# Redesigning a 70-residue minibinder against a SWIM zinc finger

The target is a SWIM zinc finger protein from Eubacteriales, possibly one domain of a longer chain. SWIM domains bind zinc through conserved cysteine and histidine residues.

Target sequence: MGLIELASNNSFWRGVDYYENKKVTVWKKNDEDTYSGTVKGSDGKQYDVYVDVEHPRKSKCSCPFAEDKRVICKHMLALYFTVKPKALEDYLTEMKEYERQLEEEEERRSIEHKQELMKKAKSMSKSDLIEELVLAWLRIEEIESSRYYYE

Starting binder: DDEDEEEQARMENFLGVRFAYLLRKFRRAKGNPRERARLLRQMLRVLKHARENNFILPKENYEEYFRAAQ

Modelled complex:
Amino acid sequence: MGLIELASNNSFWRGVDYYENKKVTVWKKNDEDTYSGTVKGSDGKQYDVYVDVEHPRKSKCSCPFAEDKRVICKHMLALYFTVKPKALEDYLTEMKEYERQLEEEEERRSIEHKQELMKKAKSMSKSDLIEELVLAWLRIEEIESSRYYYE
Amino acid sequence: DDEDEEEQARMENFLGVRFAYLLRKFRRAKGNPRERARLLRQMLRVLKHARENNFILPKENYEEYFRAAQ
Repeated sequence: MGLIELASNNSFWRGVDYYENKKVTVWKKNDEDTYSGTVKGSDGKQYDVYVDVEHPRKSKCSCPFAEDKRVICKHMLALYFTVKPKALEDYLTEMKEYERQLEEEEERRSIEHKQELMKKAKSMSKSDLIEELVLAWLRIEEIESSRYYYE
Repeated sequence: DDEDEEEQARMENFLGVRFAYLLRKFRRAKGNPRERARLLRQMLRVLKHARENNFILPKENYEEYFRAAQ
């Protein structure tokens, strides 16, 4: 699991905010997989940040949230996105594609459900259809009535 | 096996990140009840997708949805 997946969901978006607002003031590459930098906090303080892309839990930050802990903070993510902006772009692209697939699946199920209801209605007698329609109208009236009474 | 497990973890992460995004937008939409209603529906859809895929999002997500939906 990488830096993004190990961070809390709120820390992810705060890290994106810090990256977009250029809160990483200086950084350097230490070796193939590690980077160090300085991230400006909202309180005017600067935090020393170290990220290890291959071993995310070895990452460190001087902020109160992450100091002496094995957690991924927003400052680590901001540094990561600054040194590897394609990693953020690829993550967001993949997330949007997954969301699109879920929306398409939901729409397909909705269409299938409507078709099932139409098939059921087409197999019913006229008198059964009339009764079901009246019951549905009564149910709608009941729902709308209770909304107005706030019960 | 390991690839399937890692892919499931990534998909679960996507849903959690999406929910956090929607909640942030919901909080910023104070005074816009139509937009808030739309965002609540999208947040609920994320929780429904998580349930359908047997993912467990953080407890905080469910608590924040309940509070927002009041």

The site lies on two helical stretches of the target. One, near the N-terminus, offers Asn9, Phe12, Trp13 and Asp17. The other runs from Tyr91 to Arg109 and mixes Met95, Tyr98 and Leu102 with many glutamates. The binder meets them with two helices, called helix 1 and helix 2 below. Every structure and every binding outcome here is computed; none has been measured. Each candidate is compared with the running best.

## N13L

This edit on helix 1 is predicted to bind far worse, so the starting design remains the running best. Asn13 touches the target's Glu5 and hydrogen-bonds to its Tyr91. With leucine, the model no longer settles on a placement, so there are no new contacts to read. The likely reason is that leucine cannot hydrogen-bond in a spot with polar partners.

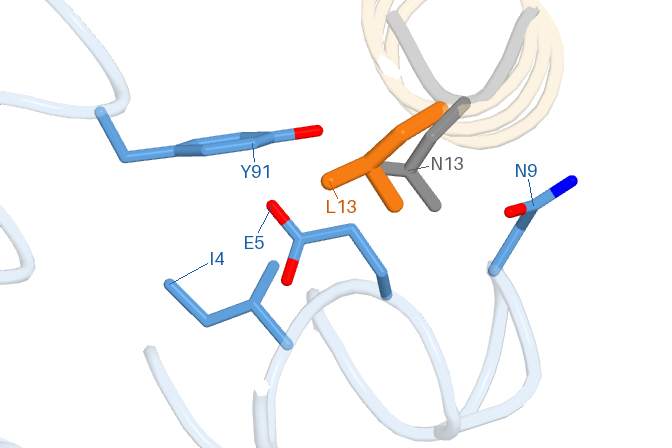
N13L in close-up, old side chain gray and new one orange, with the target's Ile4, Glu5, Asn9 and Tyr91 in blue. Each close-up shows one of several predicted models, with close polar atoms joined by dashes; some don't hold up in repeat predictions, and the text doesn't count them.

## R18F

This single edit, also on helix 1, is predicted to bind far better and becomes the running best. Arg18 forms a salt bridge with the target's Glu99. Phe18 gives that up and lies against the target's Met95, Tyr98, Glu99 and Leu102. The binder shifts a little, and its Tyr21 gains contact with Met95 and Glu99. A plausible reason is that a large aromatic side chain suits this largely apolar patch better than a charged one.

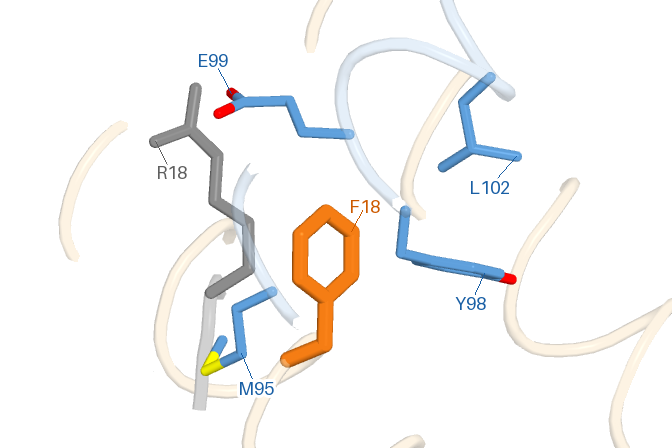
Close-up of R18F beside the target's Met95, Tyr98, Glu99 and Leu102.

## L15F, P33E and R41Q

Together these edits come out level with the running best in the prediction, and they are not carried forward. On helix 1, residue 15 touches the target's Tyr98 as leucine and as phenylalanine. On helix 2, position 33 has no lasting contact either way, while R41Q loses a salt bridge with the target's Glu106. That loss seems to cost little here, perhaps because other charged pairs remain.

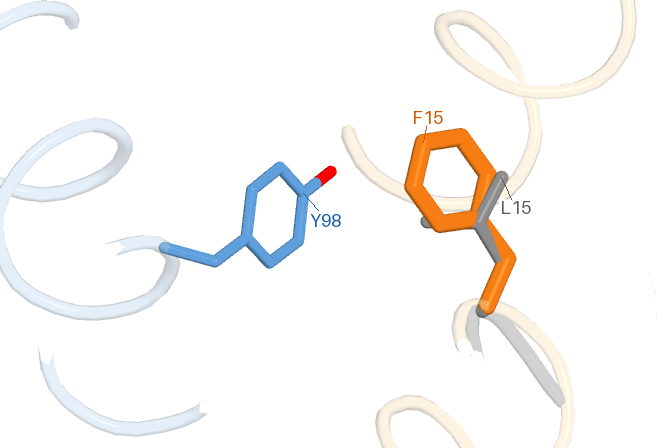
Close-up of L15F and the target's Tyr98.

## R24K, R38Y and R45H

This candidate ranks far lower, and the running best stands. Arg24, on helix 1, lies on the target's Trp13 and pairs with its Asp17; Lys24 keeps neither contact. On helix 2, R38Y swaps a salt bridge with the target's Glu103 for a hydrogen bond, and R45H loses one with Glu105. Weaker charge pairing with an acidic surface probably contributes, though the three edits cannot be separated.

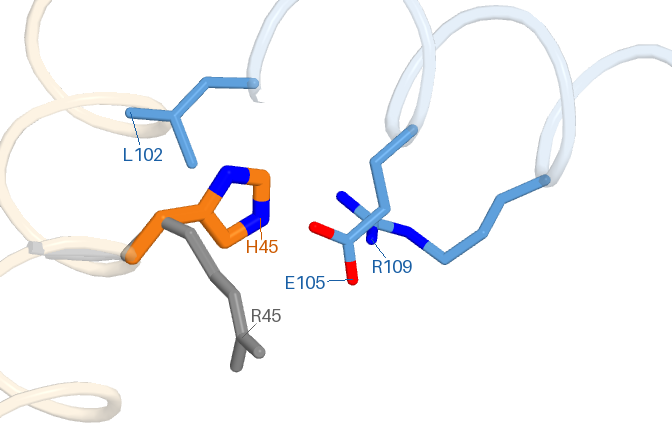
Close-up of R45H with the target's Leu102, Glu105 and Arg109.

## E6W, Y21I and R41M

The trio is predicted to bind far more weakly and is dropped. Glu6 has no steady partner beforehand. Tyr21 touches the target's Trp13, Met95 and Glu99, with a hydrogen bond to Glu99, and Arg41 pairs with Glu106. The model finds no reliable placement for the new version. Isoleucine cannot make the tyrosine's hydrogen bond, which may matter, but no edit can be singled out.

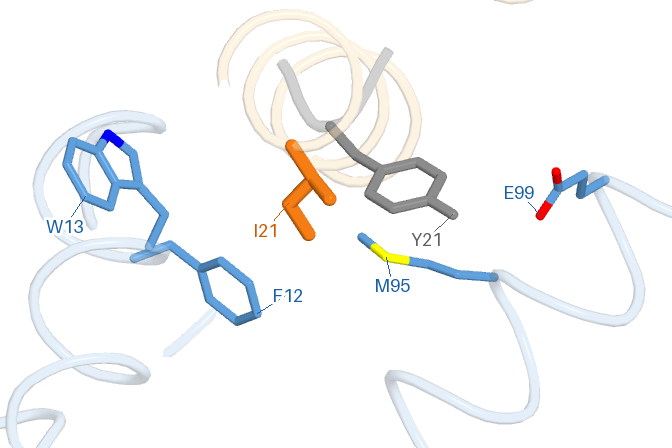
Close-up of Y21I near the target's Phe12, Trp13, Met95 and Glu99.

## F14H, R24V and R45L

These edits leave the candidate far behind in the prediction, and the running best is unchanged. Phe14, on helix 1, sits among the target's Tyr91, Glu94, Met95 and Tyr98. R24V and R45L remove the arginines that pair with Asp17 and Glu105. Again no dependable placement emerges. Losing two positive charges against an acidic target is a reasonable suspect, alongside the change at 14.

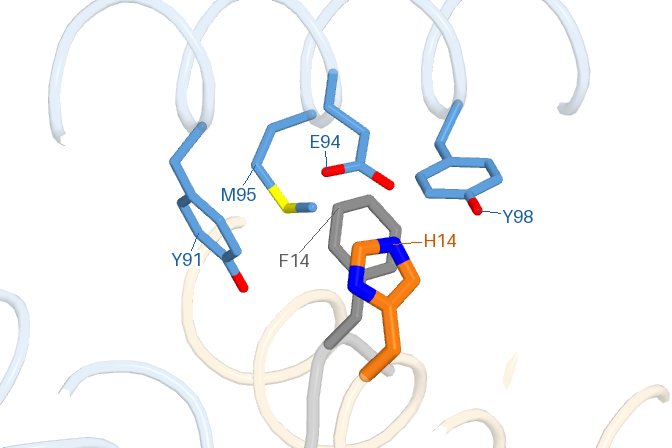
Close-up of F14H, drawn with the target's Tyr91, Glu94, Met95 and Tyr98.

## F14H, R41G and P58W

With different companions, F14H again belongs to a candidate predicted to bind far worse, and nothing is kept. His14 touches the same four target residues as Phe14 did. R41G loses the salt bridge with Glu106, and Trp58, in a loop, reaches the target's Ala7 and Ser8. The binder shifts, and Phe18 loses Tyr98. Histidine's more polar ring may suit the pocket less well, but the contacts alone do not explain so large a drop.

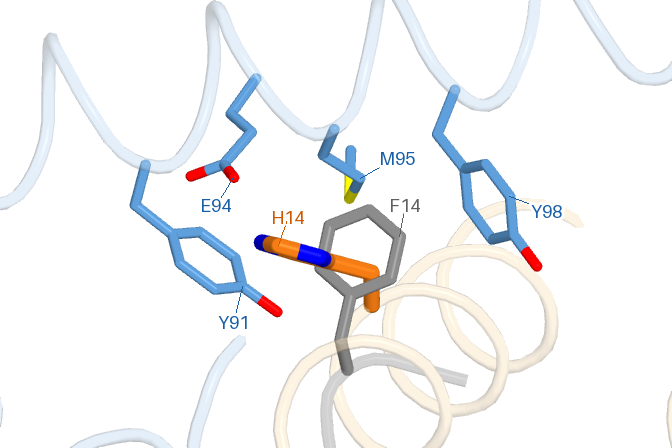
Close-up of F14H in this second combination, with the target's Tyr91, Glu94, Met95 and Tyr98.

## V17T, A20L and Q42F

This set is predicted to bind better, and all three edits enter the running best. On helix 1, Thr17 keeps the target's Phe12, Trp13 and Met95 and adds a hydrogen bond to Asn9, while Leu20 reaches Asn9, Asn10 and Trp13, where alanine made only slight contact. On helix 2, Phe42 settles against Glu99, Leu102 and Glu103. The gain may come from the larger apolar side chains at 20 and 42, though the edits were not tested apart.

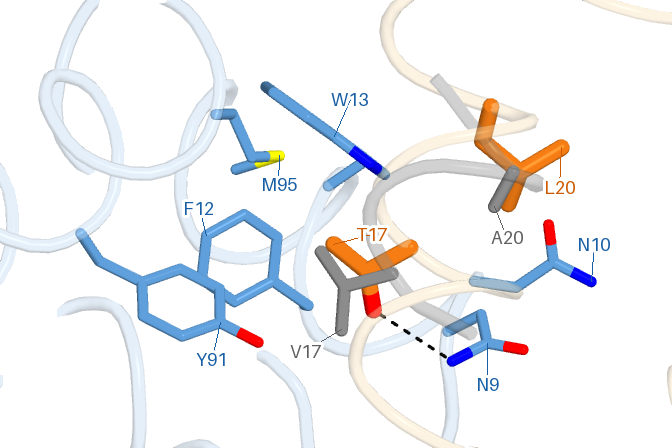
Close-up of V17T and A20L with the target's Asn9, Asn10, Phe12, Trp13, Tyr91 and Met95.

## F14Y, L15Y and V46P

The combination ranks lower, so the running best holds. Tyr14 keeps the target's Tyr91, Glu94 and Met95 but loses Tyr98, which Tyr15 still touches. On helix 2, V46P gives up a marginal contact with Leu102. Proline tends to disrupt helices, so it may be as much to blame as the added hydroxyls.

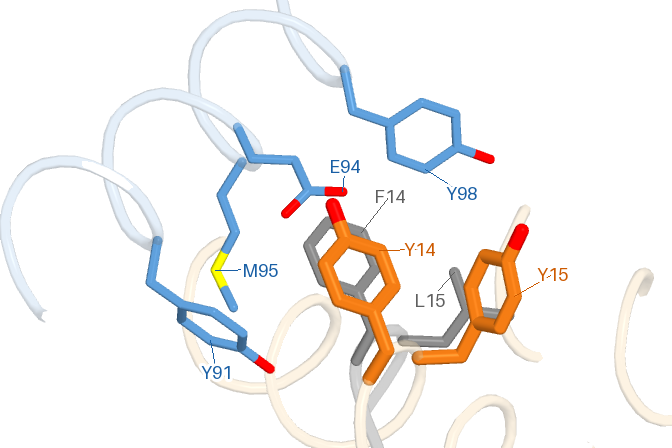
Close-up of F14Y and L15Y facing the target's Tyr91, Glu94, Met95 and Tyr98.

## T17N

Alone, this edit makes no real difference to predicted binding, and threonine stays. Asn17 keeps the hydrogen bond to the target's Asn9 and adds one to Tyr91. It loses contact with Trp13's side chain, though the binder's backbone still hydrogen-bonds to that residue. Both side chains are small and polar, which fits the tie.

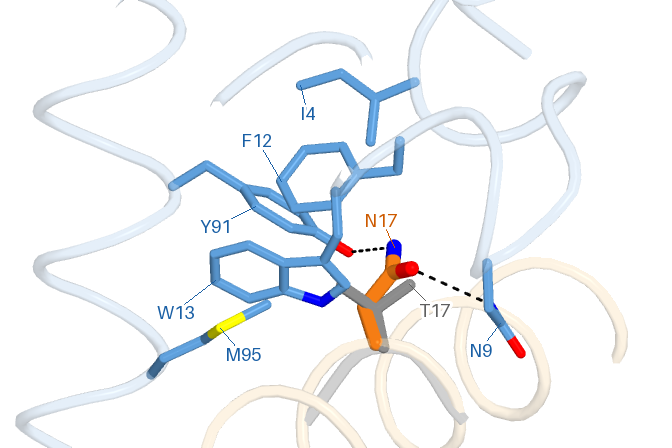
Close-up of T17N among the target's Ile4, Asn9, Phe12, Trp13, Tyr91 and Met95.

## L20E, Y21F and R45Y

This candidate is predicted to bind far worse and is set aside. Leu20 covers the target's Asn9, Asn10 and Trp13, Tyr21 hydrogen-bonds to Glu99, and Arg45 pairs with Glu105. Afterwards the model offers no trustworthy placement. Swapping a positive charge for a neutral side chain at 45 and adding a negative one at 20 runs against an acidic target, a likely but unproven cause.

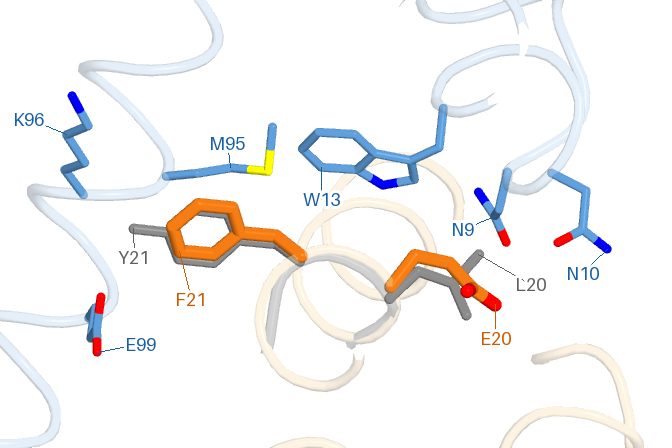
Close-up of L20E and Y21F with the target's Asn9, Asn10, Trp13, Met95, Lys96 and Glu99.

## R24L, F42Y and P58A

Here the candidate comes out behind in the prediction, and the running best is kept. Leu24 has no steady contact, so the salt bridge with the target's Asp17 and the cover on Trp13 both go. Tyr42 keeps Leu102 and Glu103 but loses Glu99, and P58A removes only a faint touch on Asn9. The missing charge at 24 is the clearest loss, though not an isolated one.

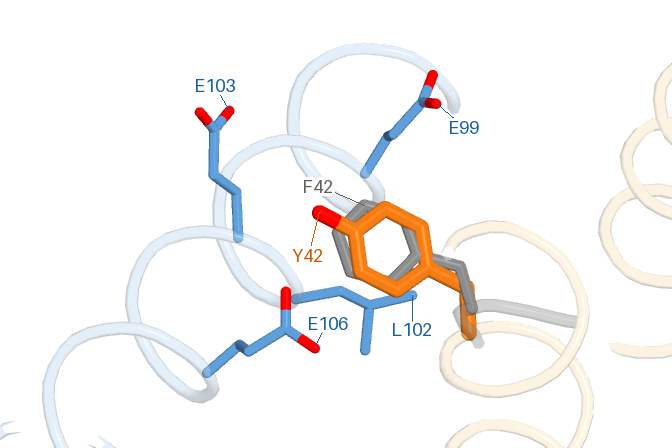
Close-up of F42Y with the target's Glu99, Leu102, Glu103 and Glu106.

## E6W, T17N and F42H

These edits match the running best in predicted binding, so it stays as it is. Trp6 still touches the target's Met1 but gives up a hydrogen bond to its backbone. Asn17 again reaches Asn9 and Tyr91, and His42 keeps Leu102 and Glu103 without Glu99. The small losses and gains may simply cancel.

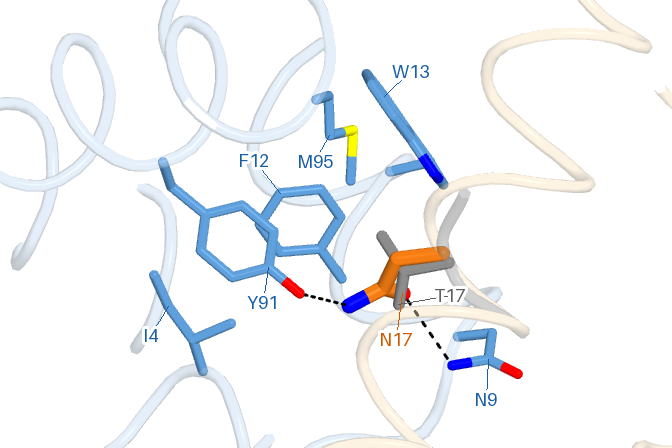
Close-up of T17N in this combination, with the target's Ile4, Asn9, Phe12, Trp13, Tyr91 and Met95.

## F14L, T17I and F18M

This version is predicted to bind more weakly, and none of it is adopted. Leu14 and Met18 touch the same target residues as the phenylalanines they replace, while Ile17 loses the side-chain hydrogen bond to Asn9. Losing two aromatic rings may weaken the fit, but the contacts do not settle the matter.

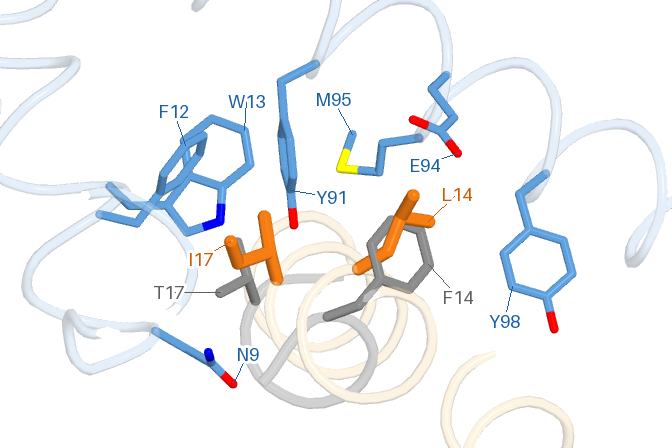
Close-up of F14L and T17I with the target's Asn9, Phe12, Trp13, Tyr91, Glu94, Met95 and Tyr98.

## A9V, F18H and K25S

The result is a far lower rank, and the running best remains. The binder takes up a different pose. His18 has no steady contact where Phe18 met Met95, Tyr98, Glu99 and Leu102, and Ser25 loses Lys25's salt bridge with Glu99. Replacing an apolar ring with a more polar one could help unseat the binder, though K25S may share the blame.

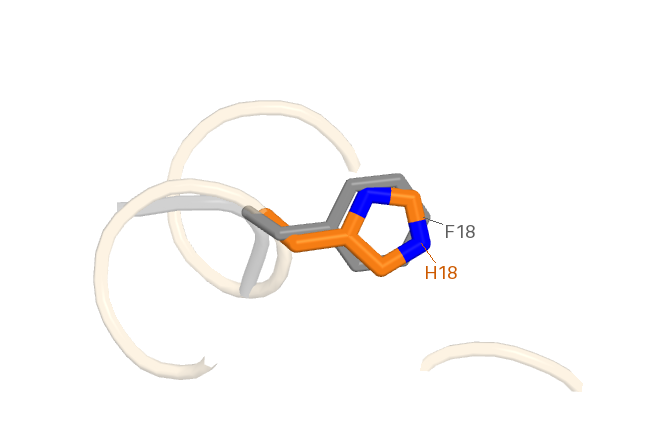
Close-up of F18H, with the earlier binder laid onto the new pose and no target residue near enough to be drawn.

## F14M, Y21M and R45Y

This candidate falls far behind in the prediction and is not carried forward. It replaces Phe14 among Tyr91, Glu94, Met95 and Tyr98, Tyr21 with its hydrogen bond to Glu99, and Arg45 with its salt bridge to Glu105. The model cannot place the result reliably. Methionine cannot replace tyrosine's hydrogen bond, one possible factor among three.

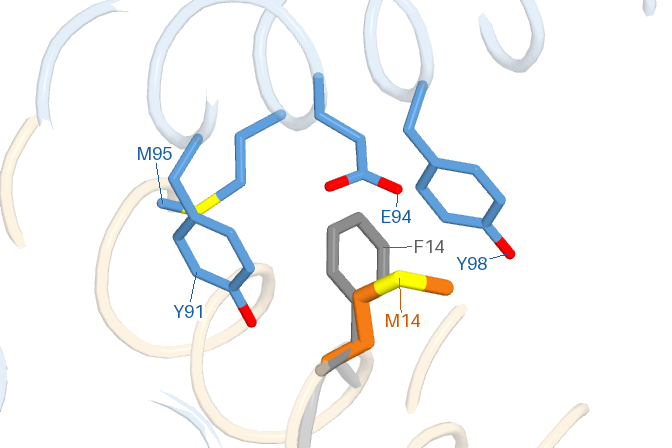
Close-up of F14M with the target's Tyr91, Glu94, Met95 and Tyr98.

## The best design

The overall best carries R18F, V17T, A20L and Q42F, and is predicted to bind far better than the starting design.

Final binder: DDEDEEEQARMENFLGTFFLYLLRKFRRAKGNPRERARLLRFMLRVLKHARENNFILPKENYEEYFRAAQ

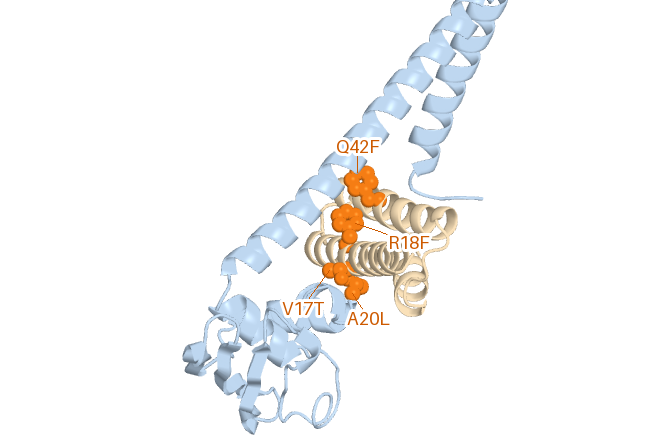
The whole complex, target pale blue and binder pale orange, with the side chains that differ from the start as orange spheres.

## What this target wants from a binder

The predictions favor an apolar core ringed by positive charge. The best-supported position is 18, where phenylalanine alone far outranks arginine against Met95, Tyr98 and Leu102. Phenylalanine also looks right at 14: histidine, tyrosine, leucine and methionine all appear in losing candidates, though never alone. Leucine at 20 and phenylalanine at 42 arrived in a winning set, so their separate shares are unknown; histidine at 42 is part of a tie.

Polar side chains matter too. Asn13 is worth keeping, since leucine alone there is far worse. Position 17 accepts threonine or asparagine equally. Tyr21 is best left alone, as every candidate that changes it does far worse, always with other edits.

Around the rim, the target's acidic residues favor arginine at 24 and 45, where every replacement tried belongs to a losing group. Arg41 seems more expendable, since glutamine there is part of a tie. What to avoid, on these predictions, is stripping positive charge from several positions at once, or putting polar or charged groups where the binder meets Met95, Tyr98 and Leu102.